Q: The target is a RING-type domain-containing protein from Tylenchina, with the sequence MPEYVDEHNTTEDPHDFLLIARLLLESGVHEHFGLTFEELFPNQPVGASPKVILELEKVQAKNAPPKDQCPICLGLFEDELEAILLKLPCKHLFHKKCIIPWLEKAATCPYCRSDLPTDDELYEEFKRQQSRAQQRNADLEELHNSMYS

The starting nanobody, numbered sequentially along its chain, is QVQLVESGGGLVQAGDSLRLSCAASGRTDGFYLMGWFRQALGKEREFVAVIGGAGGNTYYTDSVKGRFTISRDNAKNTVYLQMNSLKPEDTAVYYCARARFLNPGTLSISGEYDYWGQGTQVTVSS

Predicted starting complex, target first:
């Protein structure tokens, strides 16, 4: 197989994709067209940070509100009182066995789509840009309202 | 992007059994709710059964409890409806449907399901 020159002579940086992807994000095209991360980077699935998953609040099913169900499997929490539930930061509850496979592939609450932290720098930059765009829109609305008062 | 294809319908006698299959293609995995609805001539589409994701629980409309069984084989991306002790009032077009995560009180509401098959006819003669 080829071996010699190409491996040492080029600026083949394993991070060139990330640099180009960040420049694409800074262009604002996703904000202009309302694109989701998955639409912009369809081959970049991102799960929640493993550390965050390990640190999620654990709740025994016997302590869950009556008649609550796991949104994934549809099982009533009261039907398995010794089951371990995980509570996401948005406060939604799931069976541990149901939510962990989801969080390994997606960094959102399945029910309300609230974000969880990830270890992916590109995904985190996308989230920061969304947050700044939302704040700009809120500031512009406040400015507009103050000009008419 | 998700396609659902039902099969297994036909003409049978009262008391017979049929097994319907719903093969899914595209990006569908064990996380989605899968259900069966039916529509008899001149009636609105009605809920029959649903199965949750990840080896999930099942729910049935009252008129089929004890006679129908919904199951899924995630390796084959297929959902089944085993229909035993069929009655003439079970005559309908049977539709397979898929939904993301639903509130428990909306499992029977057809408008909450985002993908539908074309349906398979089941006719039960007396």
């Amino acid at each position: 197989m080829p071996e010699y020159v190409d491996e040492h002579n080029t600026t083949e940086d394993p991070h060139d994709f990330l640099l180009i992807a960040r420049l694409l994000l800074e262009s604002g095209v996703h904000e202009h067209f309302g694109l989701t991360f998955e639409e912009l980077f369809p081959n970049q699935p991102v799960g929640a940070s493993p550390k965050v998953i390990l640190e999620l609040e654990k709740v025994q099913a016997k302590n869950a509100p009556p008649k609550d169900q796991c949104p994934i499997c549809l099982g009533l929490f009261e039907d398995e009182l010794e089951a371990i539930l995980l509570k996401l930061p948005c406060k939604h509850l799931f069976h541990k066995k149901c939510i962990i496979p989801w969080l390994e592939k997606a960094a959102t609450c399945p029910y309300c789509r609230s974000d969880l932290p990830t270890d992916d720098e590109l995904y985190e930059e996308f989230k920061r840009q969304q947050s700044r765009a939302q704040q700009r829109n809120a500031d512009l609305e406040e400015l507009h309202n103050s000009m008419y008062s | 992007q998700v396609q659902l294809v039902e099969s297994g319908g036909g003409l049978v006698q009262a008391g017979d059994s049929l097994r319907l299959s719903c093969a899914a293609s595209g990006r569908t995995d064990g996380f989605y709710l899968m259900g069966w609805f039916r529509q008899a001539l001149g009636k609105e589409r009605e809920f029959v059964a649903v199965i949750g994701g990840a080896g999930g629980n099942t729910y049935y409309t009252d008129s089929v409890k004890g006679r129908f069984t919904i199951s899924r084989d995630n390796a084959k991306n297929t959902v089944y409806l085993q229909m035993n002790s069929l009655k003439p009032e079970d005559t309908a077009v049977y539709y397979c449907a898929r939904a993301r995560f639903l509130n428990p009180g909306t499992l029977s509401i057809s408008g909450e399901y985002d993908y539908w098959g074309q349906g398979t006819q089941v006719t039960v003669s007396s």

A: All structures and binding effects here are computed, and none has been tested experimentally.

Q: The first step is Gly53Ser + Phe101Asn. The binder's Gly53, in CDR2, shares a backbone hydrogen bond with target Ile72, while Phe101, in CDR3, packs against target Ile72, Trp102 and Pro110. What happens?

A: The pair is computed to be unfavorable, and no reliable pose emerges. Polar asparagine may suit that hydrophobic patch poorly, though serine could also be responsible.

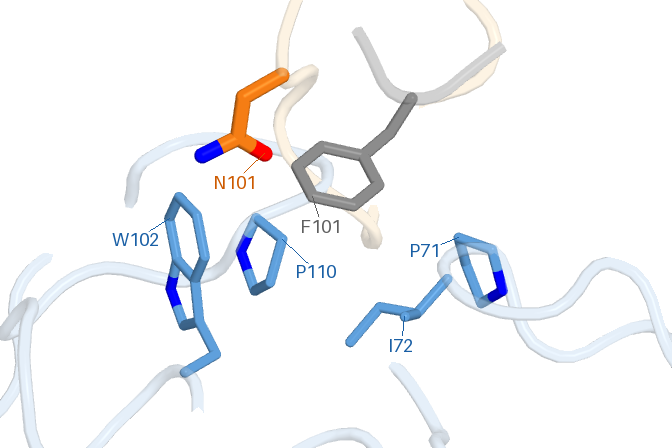
Phe101Asn overlaid on the earlier pose near target Ile72, Trp102 and Pro110, with the old side chain gray, the new orange and the target blue. These views use one predicted model apiece and draw its polar contacts as dashes; the discussion ignores those that don't recur across predictions.

Q: What about Leu33Trp + Phe101Val? Leu33, in CDR1, rests against target Leu74, and Phe101 covers the same patch.

A: This underperforms in silico, with an uncertain placement. Tryptophan may be too bulky or valine too short.

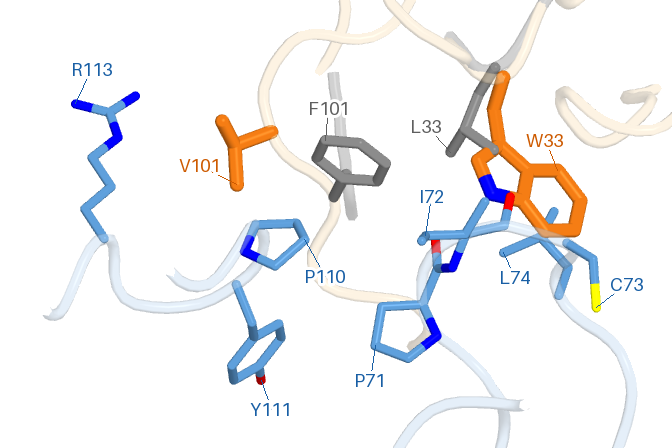
Leu33Trp + Phe101Val overlaid on the earlier pose near target Ile72, Leu74 and Pro110.

Q: And Gly56Glu + Tyr59His, in CDR2? Gly56 grazes target Cys73. Tyr59 hydrogen-bonds to target Gln69 and the backbone of Leu74, and also packs against that leucine.

A: The change is expected to hurt, and the pose becomes doubtful. Histidine probably cannot match the reach of tyrosine's hydroxyl, though glutamate's effect is not separated.

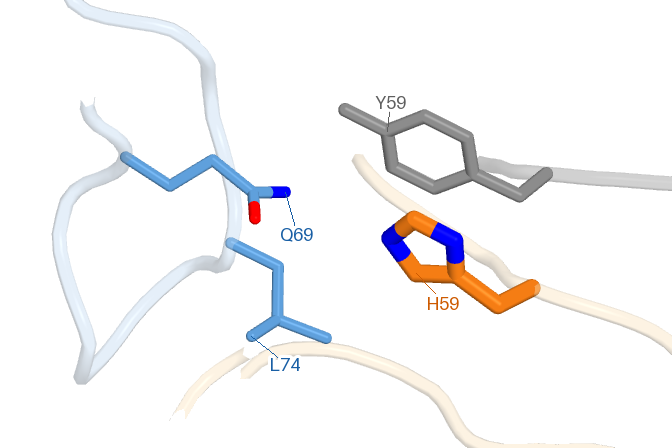
Tyr59His beside target Gln69 and Leu74.

Q: Next is Ala54Ile + Leu102Gly. Ala54 only brushes target Ile72, and the binder's Leu102 has no lasting contact.

A: The modelled interface improves, making this the best design so far. Ile54 reaches target Cys98, while Gly102 lightly touches target Pro71, Leu74 and Tyr111. Added hydrophobic packing, a closer approach by CDR3, or both could explain the gain.

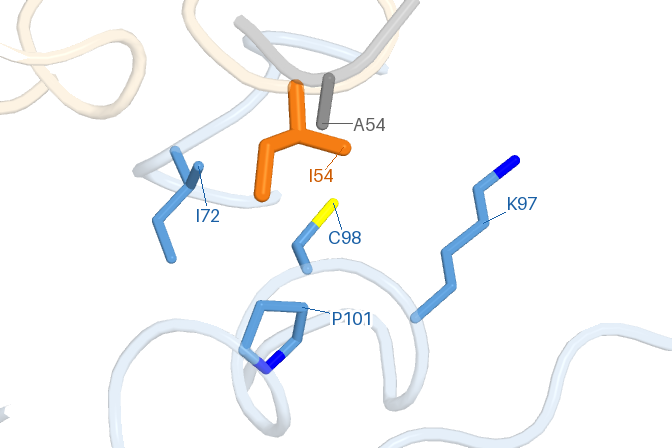
Ala54Ile near target Ile72, Cys98 and Pro101.

Q: From there, how does Phe31Ile + Leu107Ile fare? Phe31, in CDR1, lies against target Pro101 and Trp102. Leu107, in CDR3, currently makes no consistent contact.

A: It underperforms in silico and is dropped. Ile31 packs against target Ile72 and Trp102, while Ile107 meets target Gln69 through packing and a backbone hydrogen bond. These contacts do not readily explain the decline.

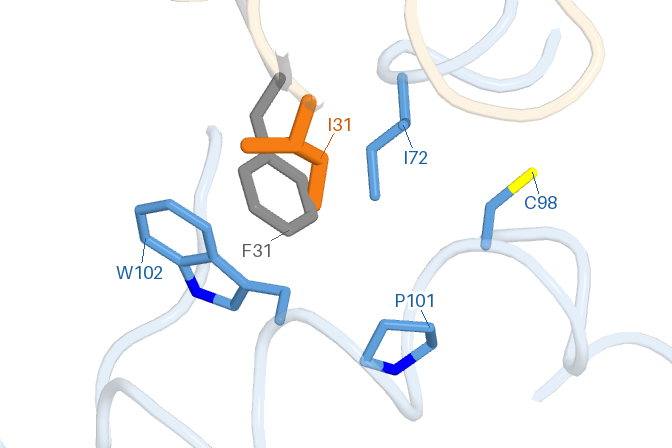
Phe31Ile near target Ile72, Pro101 and Trp102.

Q: Suppose the step is Phe31Ile + Pro104Tyr + Glu112Gly. Phe31 has the same partners, while Pro104 and Glu112, in CDR3, have no steady ones.

A: The combination is computed to be unfavorable. Without a trustworthy pose, the cause is unclear.

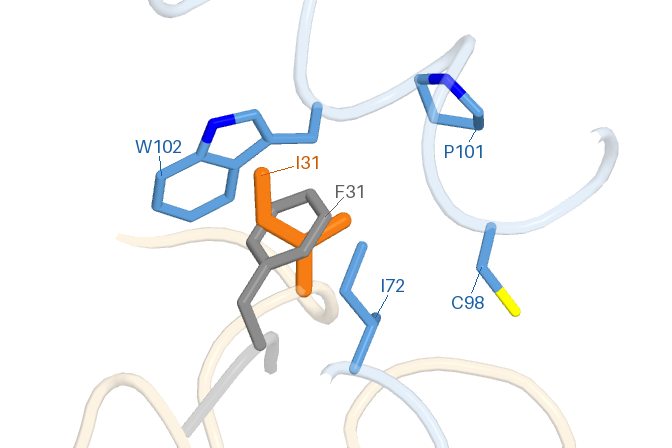
Phe31Ile beside target Ile72, Pro101 and Trp102.

Q: What about Arg100Val + Pro104Gly + Leu107Ile? Of the three, only Arg100 steadily touches the target, lying against the like-charged Arg113.

A: The modelled interface deteriorates. The binder shifts: Val100 skims target Arg113, Ile107 meets target Tyr111, and Gly104 has no partner. Binder Asn57 gains packing on target Cys73, but binder Asn103 loses its hydrogen bond to Tyr111. The rearrangement may outweigh any relief from charge repulsion.

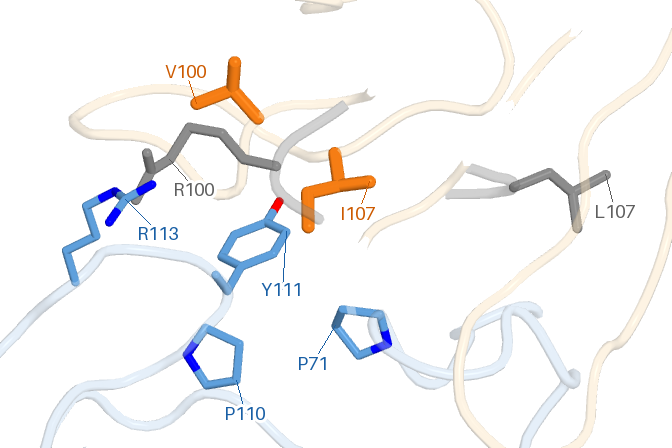
Leu107Ile + Arg100Val near target Tyr111 and Arg113, with the old binder overlaid on the new pose.

Q: Now consider Phe31Ile + Leu33Gly + Ser110Pro. Phe31 contacts target Pro101 and Trp102, Leu33 contacts target Leu74, and Ser110, in CDR3, has no regular partner.

A: This outperforms the best design so far in silico and replaces it. Ile31 packs against target Ile72 and Trp102, Gly33 and Pro110 make no steady contact, and binder Asn103 loses its bond to target Tyr111. Since Phe31Ile also appears in two unfavorable steps, its companions may matter, perhaps by reshaping the loops.

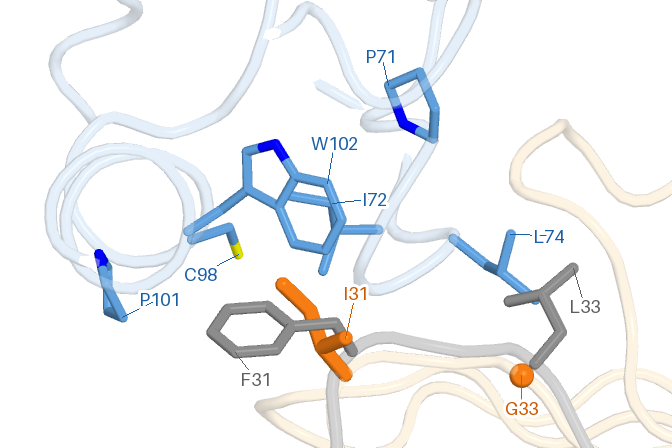
Phe31Ile + Leu33Gly near target Ile72, Leu74 and Trp102.

Q: What does Pro104Tyr do alone? In this design, Pro104 packs against target Gln69.

A: The prediction is essentially unchanged, so proline stays. Tyr104 makes a backbone hydrogen bond to Gln69, and binder Arg100 is no longer close to target Arg113. Trading packing for that bond apparently brings no net benefit.

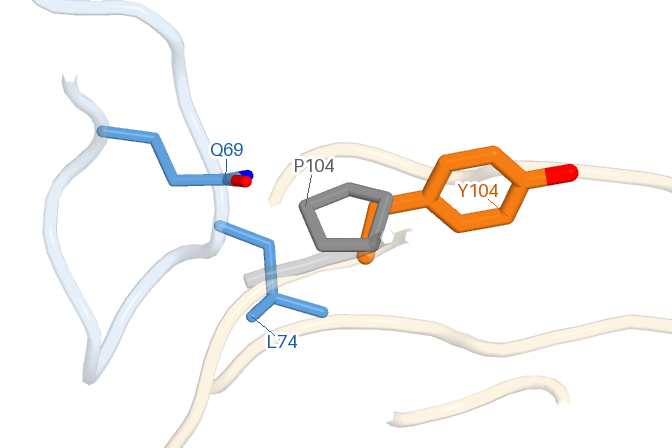
Pro104Tyr near target Gln69 and Leu74.

Q: And Glu112Gly alone, where the glutamate has no persistent target contact?

A: It is expected to help and is carried forward. Gly112 has no partner either, but binder Ile31 gains packing against target Pro101. The effect is presumably indirect, through loop shape or the removed charge.

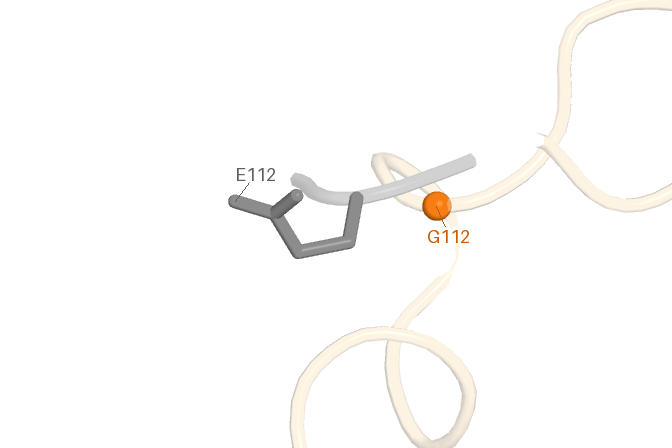
Glu112Gly, with no target residue close enough to be drawn.

Q: Next is Gly53Phe + Gly102Ser. These glycines form backbone-to-backbone hydrogen bonds with target Ile72 and Pro71, respectively.

A: The pair is computed to be strongly unfavorable, with no dependable pose. Where backbones approach so closely, there may be little room for a side chain.

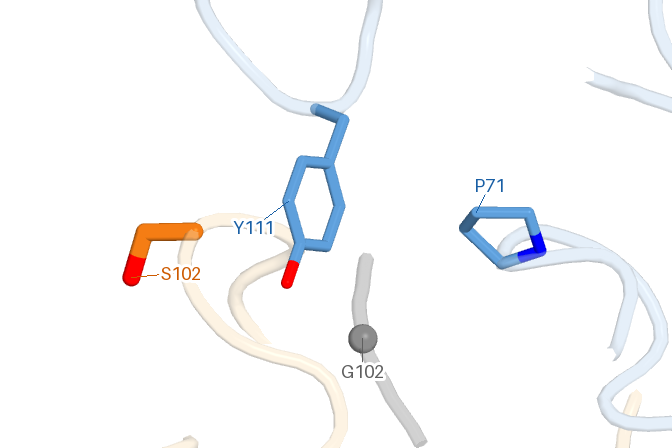
Gly102Ser overlaid on the earlier pose near target Pro71 and Tyr111.

Q: How about Gly30Ser + Pro104Ser? Gly30, in CDR1, makes no steady contact, and Pro104 leans on target Gln69.

A: The modelled interface improves, giving a new best design so far. Ser104 hydrogen-bonds to Gln69 through both backbone and side chain, while Ser30 has no partner. A small hydroxyl may suit that amide where tyrosine's more distant one adds nothing, though Ser30 could contribute indirectly.

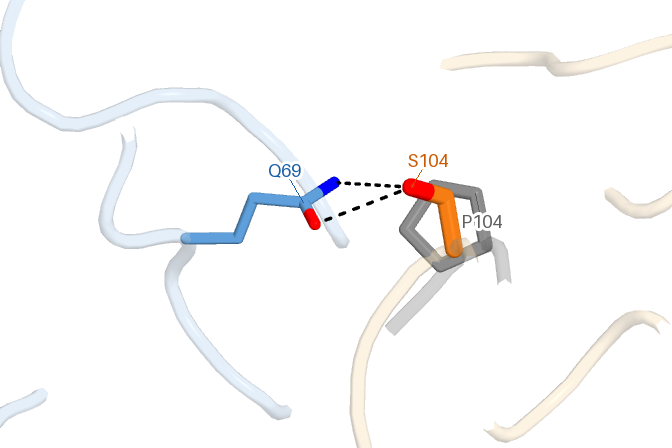
Pro104Ser beside target Gln69.

Q: Then consider Tyr59Ser + Phe101Trp + Asn103Gln. Tyr59 engages target Gln69 and Leu74, Phe101 contacts target Pro71, Ile72, Trp102 and Pro110, and Asn103 rests on Gln69.

A: This underperforms badly in silico, and the binder's position is uncertain. Serine is likely too short to replace tyrosine, and the two larger residues may crowd the site.

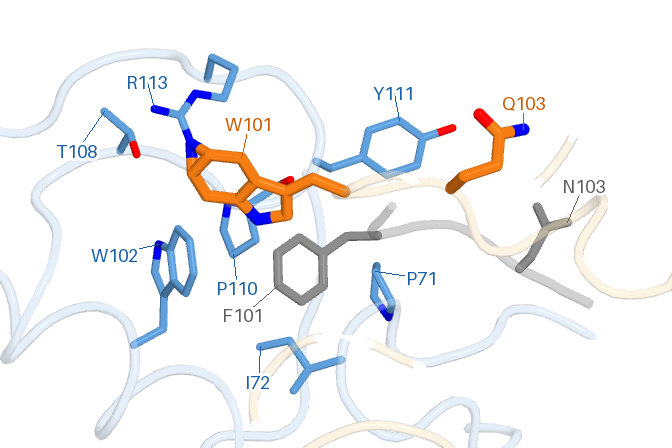
Phe101Trp + Asn103Gln near target Pro71, Trp102, Pro110 and Tyr111.

Q: What of Gly56Phe + Leu107Gly? Gly56 just brushes target Cys73, and Leu107 now packs against target Leu74.

A: These are expected to hurt greatly, and no convincing pose is found. Added bulk at 56 or lost hydrophobic cover over Leu74 could be responsible.

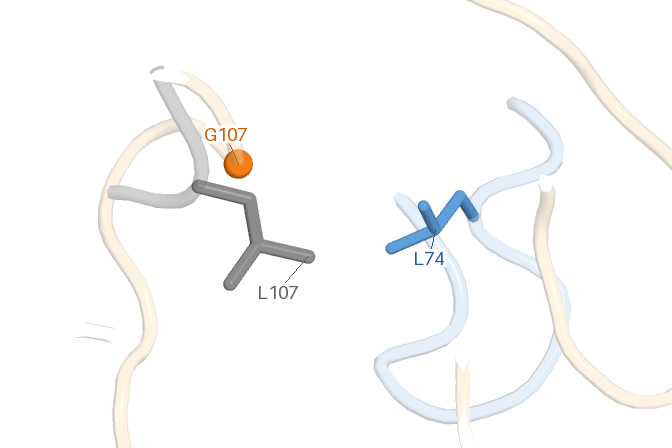
Leu107Gly overlaid on the earlier pose beside target Leu74.

Q: And Gly53Leu + Ile54Thr? Gly53 bonds to the backbone of target Ile72, while Ile54 packs against both that residue and target Cys98.

A: The modelled interface deteriorates sharply, leaving no reliable placement. Leucine may obstruct the backbone pairing, while threonine offers less hydrophobic surface.

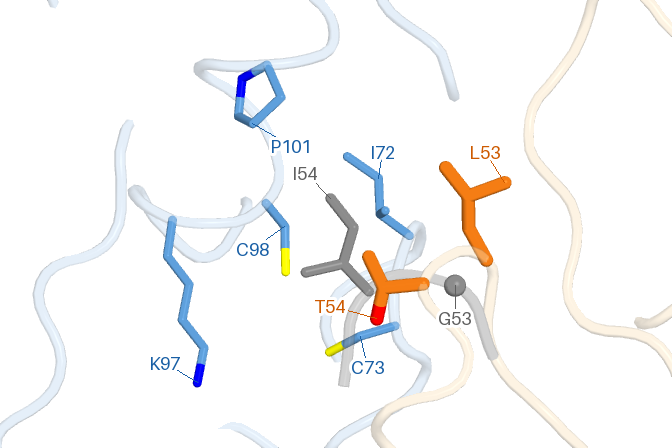
Ile54Thr + Gly53Leu near target Ile72, Cys73 and Cys98.

Q: What happens with Gly53Ser + Phe101Trp + Gly102Ser? The glycines bond to the target backbone at Ile72 and Pro71, and Phe101 fills the adjoining hydrophobic patch.

A: The trio is computed to be very unfavorable, again without a credible pose. Each substitution adds volume at a close contact, so crowding is plausible.

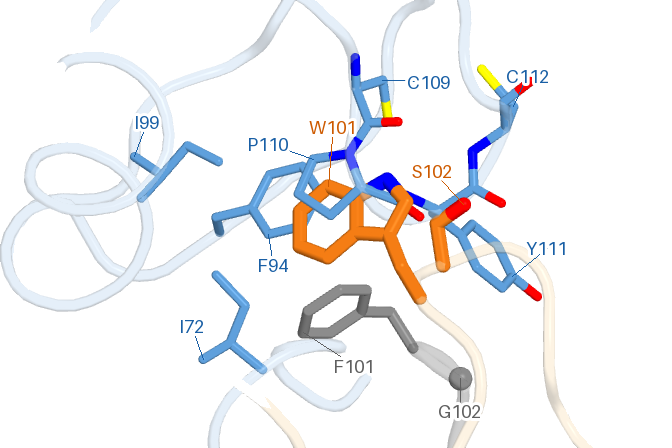
Phe101Trp + Gly102Ser overlaid on the earlier pose near target Ile72, Pro110 and Tyr111.

Q: How does Phe101Gly fare alone, given the ring's contacts with target Pro71, Ile72, Trp102 and Pro110?

A: It underperforms in silico. Gly101 makes a backbone hydrogen bond to target Pro110, binder Arg27 reaches target Pro45, and binder Arg100 presses against the like-charged target Arg113. These contacts apparently cannot replace the ring's packing.

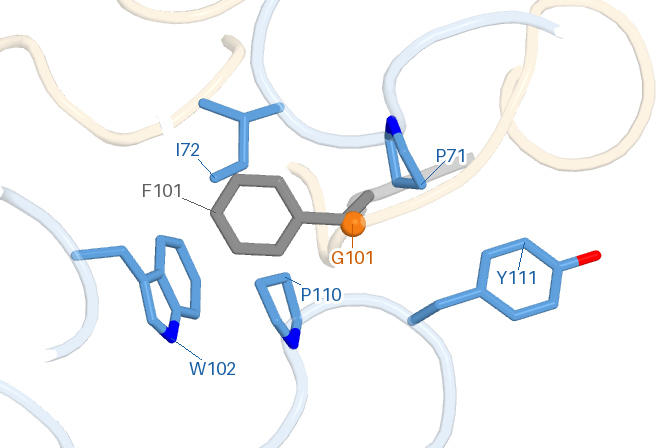
Phe101Gly near target Pro71, Ile72, Trp102 and Pro110.

Q: Which design is best overall?

A: The one carrying Gly30Ser + Phe31Ile + Leu33Gly + Ala54Ile + Leu102Gly + Pro104Ser + Ser110Pro + Glu112Gly. It far outperforms the starting nanobody in silico, with a confidently modelled interface. Its sequence is QVQLVESGGGLVQAGDSLRLSCAASGRTDSIYGMGWFRQALGKEREFVAVIGGIGGNTYYTDSVKGRFTISRDNAKNTVYLQMNSLKPEDTAVYYCARARFGNSGTLSIPGGYDYWGQGTQVTVSS

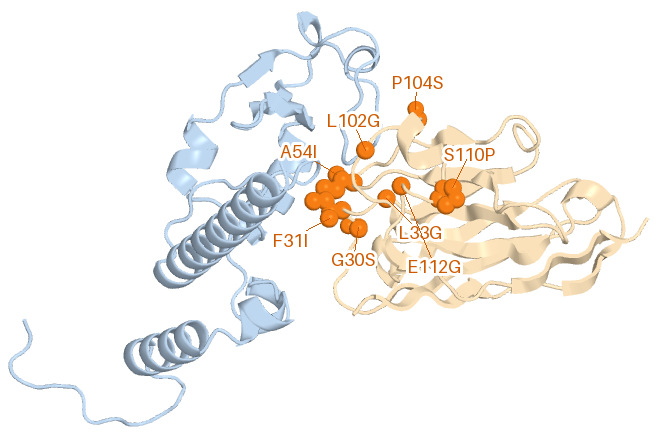
The final complex, with the target pale blue, the binder pale orange and side chains that differ from the start as orange spheres.

Q: What does this target want from a binder?

A: The predictions favor close backbone pairing with the target loop from Gln69 to Gly75, surrounded by hydrophobic packing. Binder Gly53, Asn57 and Gly102 pair with target Ile72, Cys73 and Pro71, respectively. Phenylalanine suits binder position 101, against target Pro71, Ile72, Trp102 and Pro110, and isoleucines at 31 and 54 extend the packing to the helical target residues Pro101 and Cys98.

Binder Val50, Tyr59 and Leu107 cover target Leu74. Polar groups fit the edges, where binder Tyr59 and Ser104 hydrogen-bond to target Gln69 and binder Asp29 forms a salt bridge with target Lys105.

The predictions disfavor replacing Phe101, adding side chains at binder positions 53, 56 or 102, and shortening Tyr59 or Leu107. Among these, only Phe101Gly appears alone, so the other cautions are inferred from combined substitutions.